Client: The target is an L-amino acid ligase C-terminal domain-containing protein from Chloroflexota, possibly just one domain of it: MILRHAIGEEVQSVERDTYAAGVMMIPIPSAGMLKAVKGVEEAEAVPLITGVEITAQLHHLLVPLPEGASYLGFIFARGDTPEAVEEAIRQAHSRLHFEIRREIPVLSMR

The starting nanobody, numbered sequentially along its chain, is: DVQLVESGGGLVQPGGSLRLSCAASESVLSGNSVAWYRQGPGEQRELVAVIQRKGNLVYADSVKGRFTISRDNAKNMVYLLMSNLRPEDTAVYYCNRGFRDPWGQGTQVTVSS

The two are predicted to dock like this:
Amino acid sequence: MILRHAIGEEVQSVERDTYAAGVMMIPIPSAGMLKAVKGVEEAEAVPLITGVEITAQLHHLLVPLPEGASYLGFIFARGDTPEAVEEAIRQAHSRLHFEIRREIPVLSMR
Amino acid sequence: DVQLVESGGGLVQPGGSLRLSCAASESVLSGNSVAWYRQGPGEQRELVAVIQRKGNLVYADSVKGRFTISRDNAKNMVYLLMSNLRPEDTAVYYCNRGFRDPWGQGTQVTVSS
């Protein structure tokens, strides 16, 4: 699981206060074909979450790192402290379920 | 699907600056989160910065305070302003609307004395 935790700053003078912001690139938990994604609305409802974006496509083959080079999507959060942001992201991630058919295709000759 | 085109890379001395550009058709970037990634020799692509569709910004710790991501919706452009560049920033830089195909060709940034 790769969690990128970075702090964004607002540049406008009335919004000069620093906010903590973070993003998770959602890791692929196992190899296989992505069949369904559940729990997105529940994840979006977690306090401090500013977005849950699933960028993986259904019926595409998933290959975990290090062999693969893709992620399932993003979870974004913004809050007062890095710790609160990280906790929110972990909560939202826990609400997601990726239905993956565990078959790893062996390419046929054609 | 619309391919994103990266530009603005080059050779620069340590401490220098560059501005990278990410271009697409006007209808594509305004509704999406857009991220910059980089890939050094023998490394996997790593996240550098993200501009969320709502405008929130996120930076990797390694570039925070030195890099600024921005968006110009009127021009359908996303930028990465890189300041105080270090040799460790040497990489091919990519923009993407996620971490997925299609990828552009990228733009090479080389920081060397």

Consultant: All structures and outcomes here come from a structural model, so they are plausible predictions that no measurement has verified.

Client: What happens when the binder takes S33T in CDR1, with Q52L and K54S in CDR2?

Consultant: Predicted binding is much weaker. In the starting design, S33 hydrogen-bonds to target E53, while Q52 and K54 hydrogen-bond to target T50. Leucine's side chain cannot make such bonds, which may matter, but the mutant has no reliable pose to inspect.

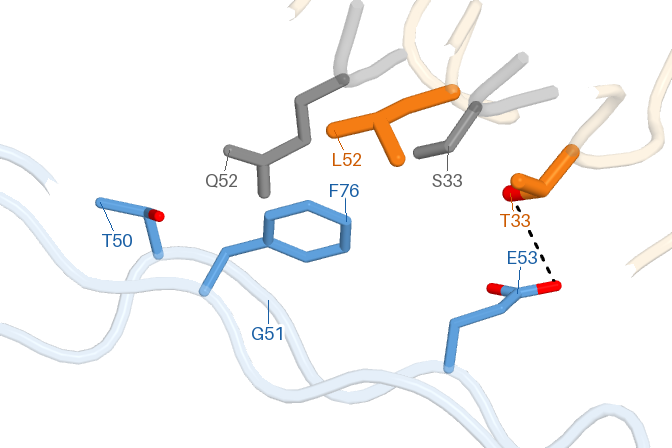
Q52L and S33T near target T50, E53 and F76, with old side chains gray, new ones orange and target residues blue. In every panel, a dashed line is a polar contact in that particular model; a bond that most other predictions lack is treated as absent in the text.

Client: What about R53Y and Y59H in CDR2, plus R100K in CDR3?

Consultant: This mutant ranks far lower. R53 forms a salt bridge with target E53, R100 bonds to the backbone of target T55, and Y59 is peripheral. Tyrosine gives up the charge pairing, though without a dependable pose the cause stays open.

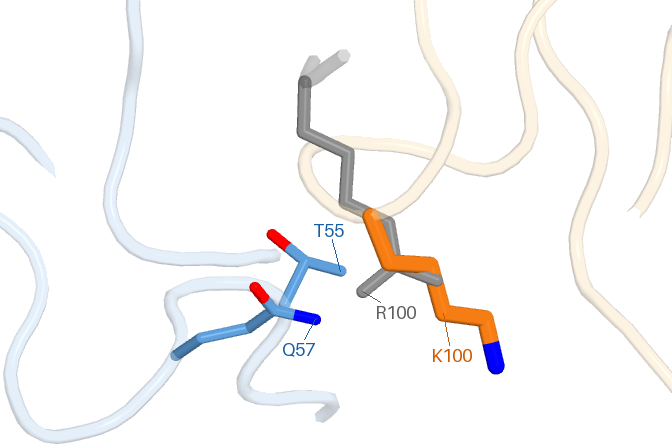
R100K near target T55 and Q57, overlaid on the incumbent's pose.

Client: And L57I in CDR2 with F99G and R100I?

Consultant: Predicted binding is about unchanged, so the start remains the incumbent. F99's ring rests on target M25, A69, S70 and Y71. Glycine gives that up but forms a backbone hydrogen bond with target Y71, and binder G98 gains one with target T55, perhaps compensating. I100 still leans on that threonine, while I57 makes no lasting contact.

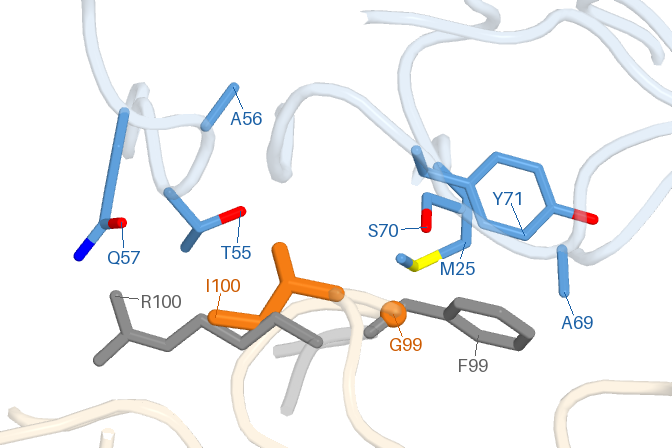
F99G and R100I beside target M25, T55 and Y71.

Client: How do S33E, N56R in CDR2 and F99H fare?

Consultant: They are predicted to impair binding severely, and no convincing pose emerges. S33 bonds to target E53 and N56 to target R78, so each replacement could face a like charge. Repulsion is a reasonable guess, but the more polar ring at binder position 99 may contribute too.

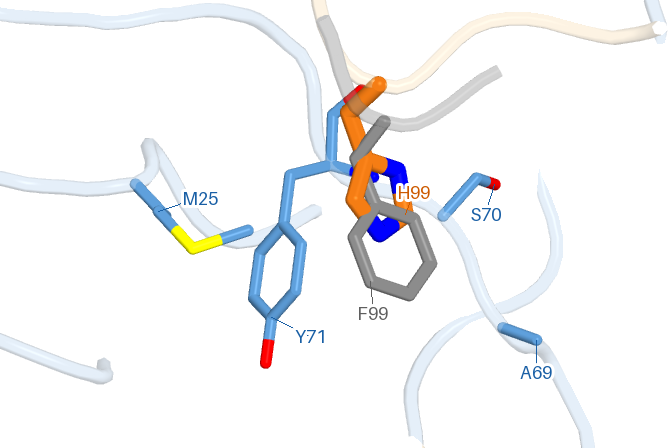
F99H near target M25, S70 and Y71, overlaid on the incumbent's pose.

Client: Suppose we combine A35Y in CDR1 with Y59N and F99V?

Consultant: That ranks lower. Where A35 only grazes target F74, tyrosine lies against target F74 and F76 and bonds to target E53. But the binder shifts, losing contacts from S33 to target F76, Y37 to target M25, and Q52 to target T50's backbone. V99 and N59 only brush the surface. The gains apparently fall short of the losses.

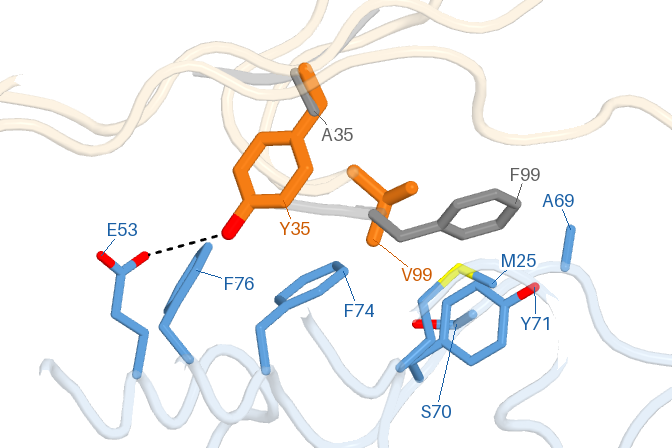
F99V and A35Y among target E53, Y71, F74 and F76.

Client: What do R53I, G98D and R100W do?

Consultant: Predicted binding is far weaker, with no trustworthy pose. Isoleucine cannot keep R53's salt bridge, and tryptophan puts a rigid ring where R100 meets target T55. G98, in CDR3, sits close to target F74, where an aspartate's charge may be hard to accommodate.

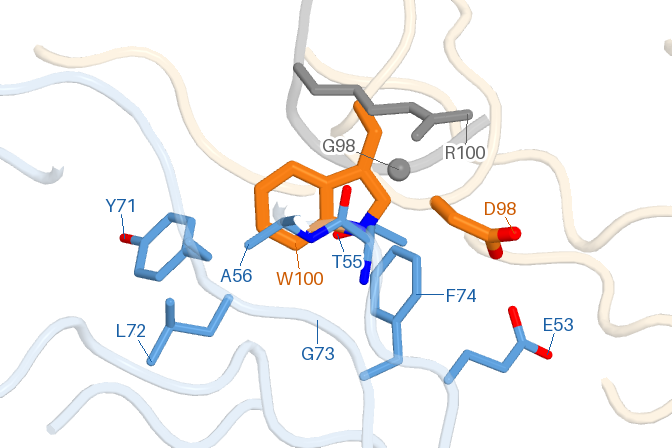
R100W and G98D near target E53, T55 and F74, overlaid on the incumbent's pose.

Client: And F99Y alone?

Consultant: It ranks far lower, and the model cannot place the binder with confidence. Only a hydroxyl is added to the ring that rests on target M25 and A69 to Y71. That site may lack room or a bonding partner for it.

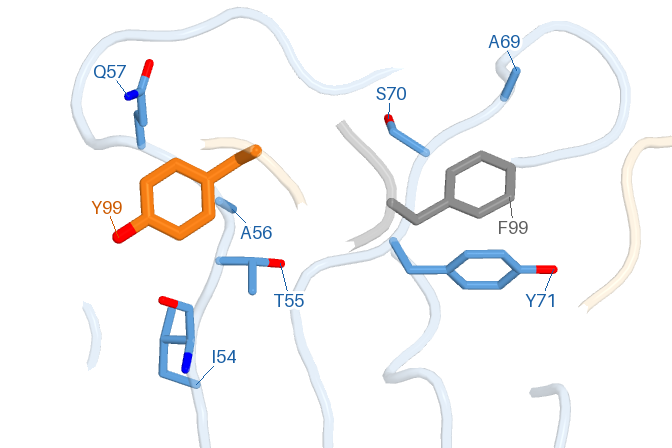
F99Y near target A69, S70 and Y71, overlaid on the incumbent's pose.

Client: What comes of R53K, G98L and F99N?

Consultant: Predicted binding is stronger, and this mutant becomes the incumbent. L98 reaches target E53, F74 and F76, where glycine had no side chain to offer. N99 meets target F74, and K53 only grazes its former salt-bridge partner. The pose shifts, costing contacts from binder S33, Y37 and K54. Leucine covering aromatic surface plausibly helps, though the edits are not separated.

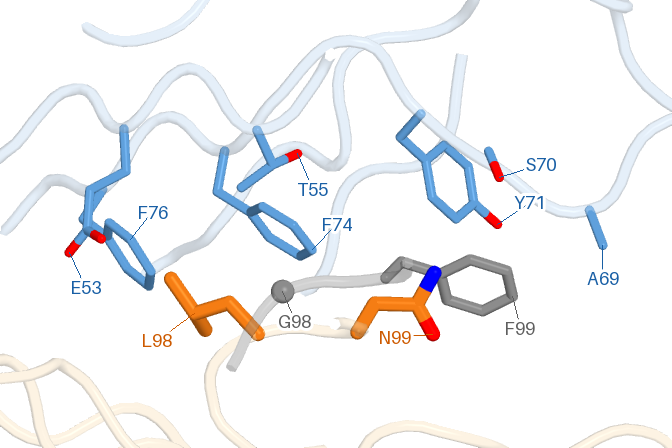
F99N and G98L beside target E53, Y71, F74 and F76.

Client: From there, what about N32S in CDR1, Q52L and L98E?

Consultant: The set is predicted to impair binding heavily, leaving the pose unresolved. N32 has no stable contact to lose. The likelier costs are Q52's hydrogen bonds to target T50 and a negative charge replacing leucine beside target E53.

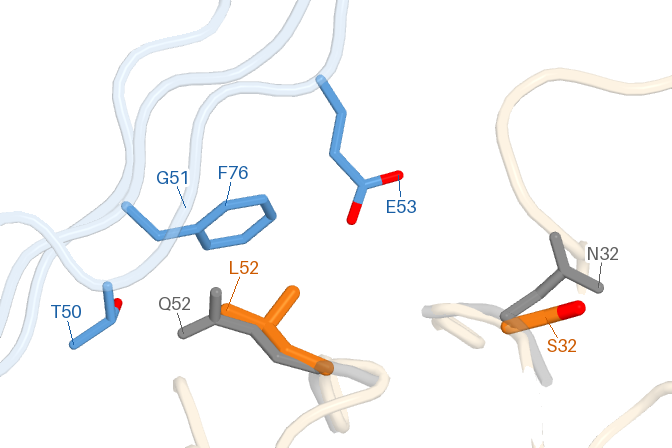
Q52L and N32S near target T50, E53 and F76, overlaid on the incumbent's pose.

Client: How does N56L do by itself?

Consultant: It is predicted to improve binding and is carried forward. Asparagine hydrogen-bonds to target R78, whereas leucine nestles against both target A21 and R78, and binder Q52 gains packing on target T50. Arginine's long stem is nonpolar, so covering it may be worth more than an exposed hydrogen bond.

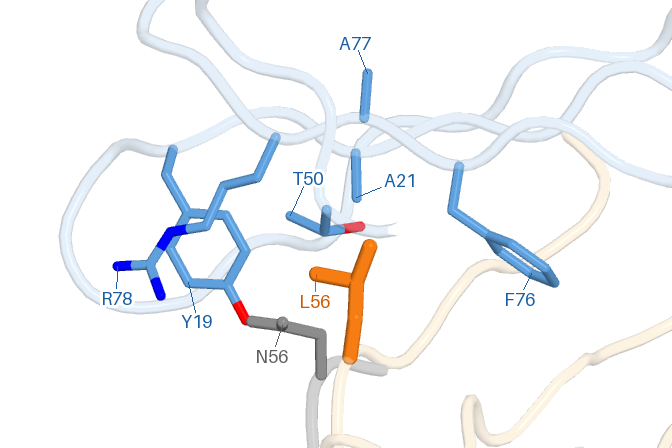
N56L beside target Y19, A21 and R78.

Client: What if N99F restores the original ring?

Consultant: The ranking hardly moves, and the incumbent keeps N99. There, asparagine bonds to the backbone of target A69 and touches target F74. Phenylalanine instead lies along target A69, S70 and Y71, while binder L98 picks up target T55. The exchange looks roughly even.

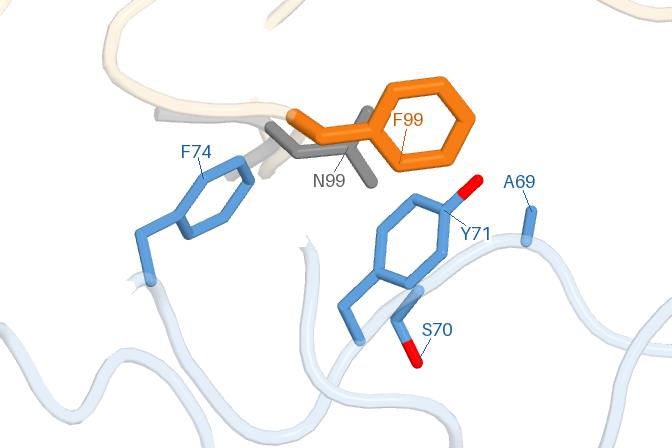
N99F beside target A69, S70, Y71 and F74.

Client: And L57I on its own?

Consultant: Predicted binding stays much the same, so L57 remains. Leucine skims target A21 and isoleucine rests on target L3, which suggests that either suits this edge position.

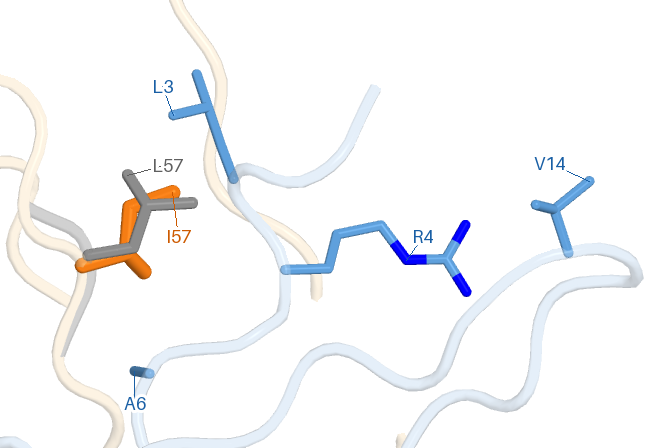
L57I near target L3, A6 and V14.

Client: What about N32S, Y59L and N99F together?

Consultant: This mutant ranks higher and takes over as incumbent. F99 replaces asparagine's backbone bond with a broad contact across target M25, A69, S70, Y71 and F74, and L98 trades target F76 for T55. Y59's contact with target V14 gives way to a light touch on target H5 and A6, and S32 makes no stable contact. Since N99F alone changes little, the gain seems to need at least one companion edit, for reasons the contacts leave unclear.

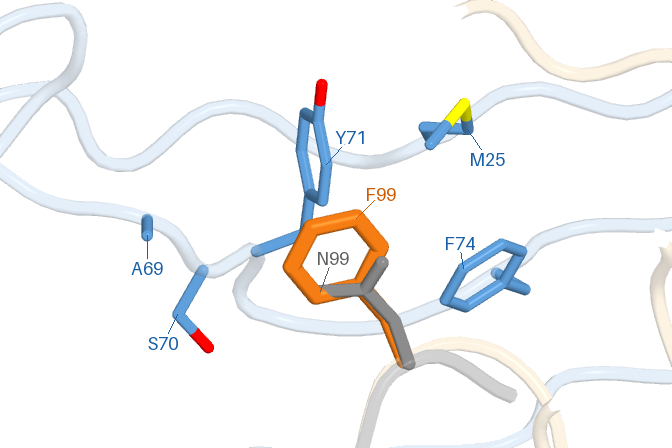
N99F among target M25, A69, Y71 and F74.

Client: How do K54T, L59M and L98Y compare?

Consultant: Predicted binding is much weaker. T54 loses the hydrogen bond to target T50's backbone that K54 makes again in the incumbent. Y98 keeps target T55 but leaves E53 and F74, and binder F99 also loses target F74. M59 stays marginal. Tyrosine may be too bulky for leucine's niche.

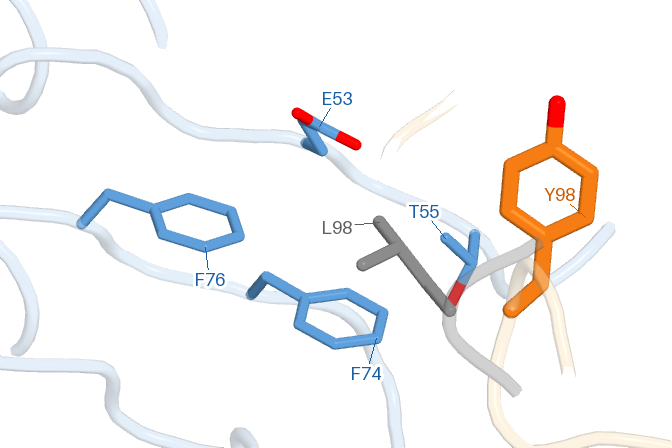
L98Y near target E53, T55 and F74.

Client: And S33I, L98F and F99I?

Consultant: They rank far lower, with no credible pose. Isoleucine cannot keep S33's bond to target E53, and both CDR3 side chains around target F74 change shape. Being hydrophobic may not be enough there, but the effects cannot be untangled.

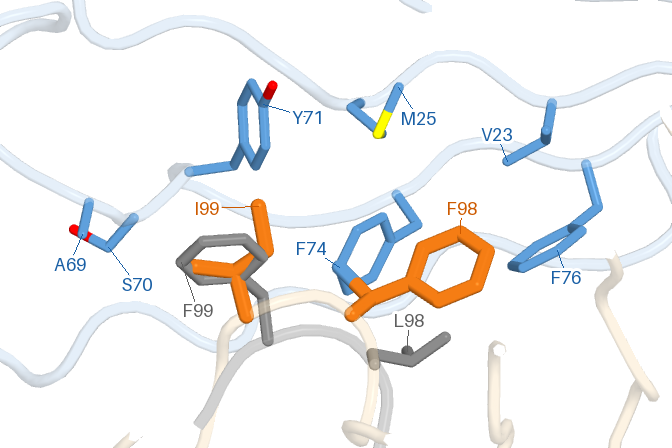
F99I and L98F near target M25, Y71 and F74.

Client: What happens with Q52L, L59I and R100N?

Consultant: These are predicted to impair binding greatly. L52 still touches target F76 but loses glutamine's hydrogen bonds to target T50. Nearby, K54's bond to that threonine disappears, and L56 and V58 come off target A21. I59 remains peripheral and N100 keeps target T55, so the damage seems centered on CDR2's hold around position 52.

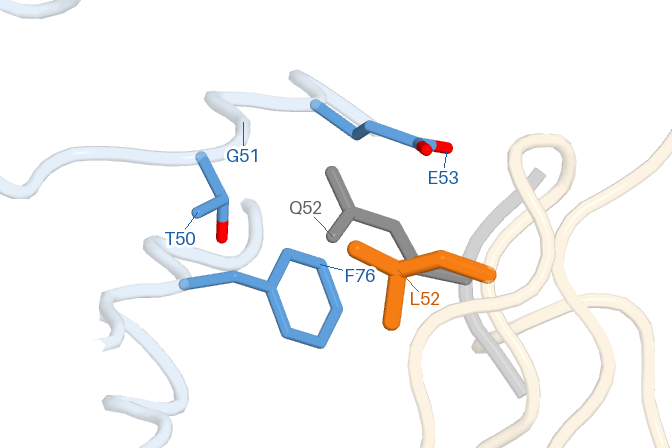
Q52L beside target T50, G51 and F76.

Client: What about Q52L with L59Y and L98M?

Consultant: Predicted binding is far weaker, and the pose is uncertain. Y59 is simply the starting residue. Losing Q52's bonds to target T50 is again a suspect, although flexible methionine may also fit target F74 less snugly than leucine.

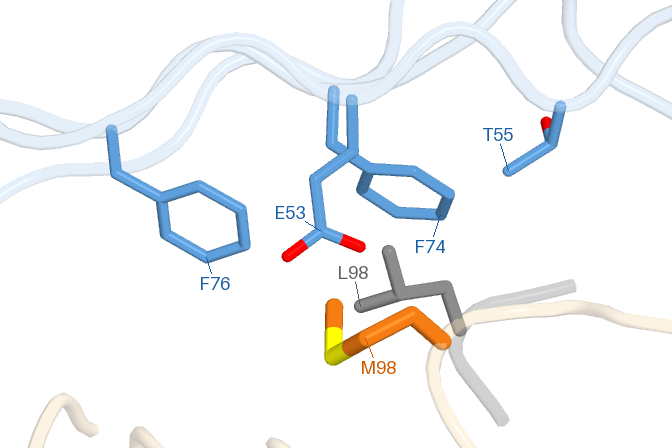
L98M near target E53, T55 and F74.

Client: How about L56F, L98P and F99L?

Consultant: The mutant ranks much lower and has no well-defined placement. In the incumbent, L56 fits against target Y19, A21 and R78, where a ring might crowd. Proline could distort CDR3 near target F74, and leucine lacks F99's flat face. Any of these could contribute.

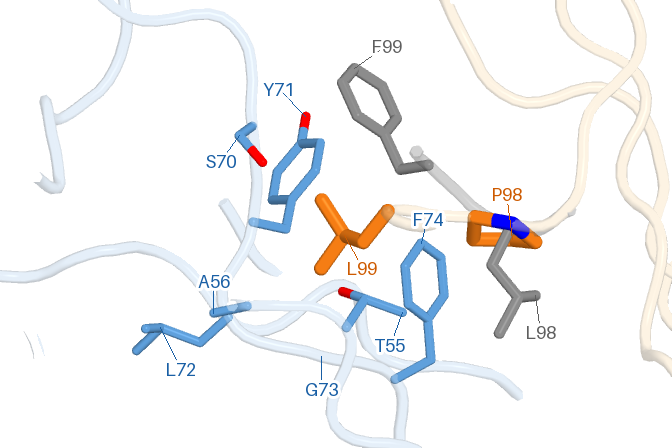
F99L and L98P near target T55, Y71 and F74, overlaid on the incumbent's pose.

Client: And S33V, K54N and L98Y?

Consultant: Predicted binding is considerably weaker. V33 exchanges serine's hydrogen bond for packing on target E53, F74 and F76, N54 scarcely reaches target T50, and Y98 retains only target T55. The binder shifts, pulling L56 off target Y19 and A21. K53 gains a salt bridge to target E53, apparently too little to compensate.

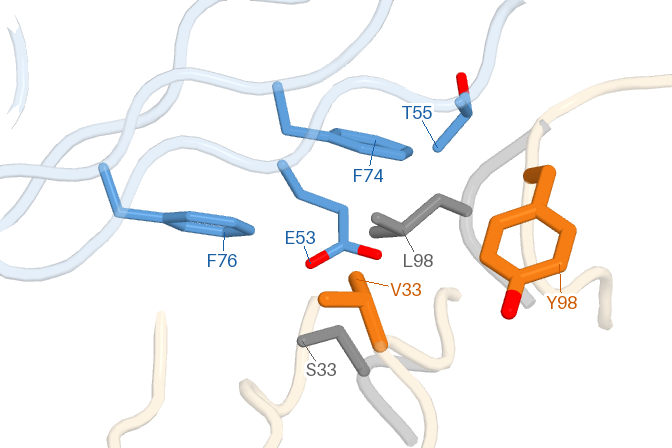
L98Y and S33V among target E53, T55, F74 and F76.

Client: Which design is best overall?

Consultant: The incumbent carrying N32S, R53K, N56L, Y59L and G98L, with position 99 back at phenylalanine. It ranks far higher than the start, and its modelled interface is confident. Its sequence is: DVQLVESGGGLVQPGGSLRLSCAASESVLSGSSVAWYRQGPGEQRELVAVIQKKGLLVLADSVKGRFTISRDNAKNMVYLLMSNLRPEDTAVYYCNRLFRDPWGQGTQVTVSS

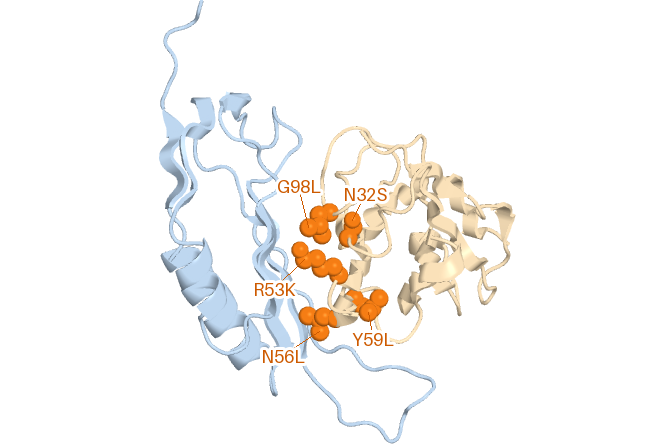
The final complex, target pale blue and binder pale orange, with side chains that differ from the start as orange spheres.

Client: So what does this target want from a binder?

Consultant: The predictions favor nonpolar cover over its strands, held by well-placed hydrogen bonds. Leucine at binder position 56, against target Y19, A21 and R78, is the one gain traced to a single edit. Leucine also suits position 98, beside target E53, T55 and F74. Phenylalanine at 99 spans target M25 to the loop at A69 to Y71, though asparagine can rank similarly. Binder V50 on target F76, V58 on target A21 to V23, and framework Y37 and L47 on target M25 extend that cover, while R100 leans on target T55 and K64 on target I7.

On the polar side, the predictions favor keeping small S33 bonded to target E53, and Q52 and K54 bonded to target T50. Every mutant replacing one of them ranks far lower, though always with other edits. The salt bridge from position 53 appears dispensable, and position 57 accepts leucine or isoleucine.

The clearest thing to avoid is tyrosine at 99. Evidence from combined edits also argues against acidic or aromatic residues at 98, possible like-charge pairings with target E53 or R78, and added bulk that wins local contacts while displacing the rest of the binder.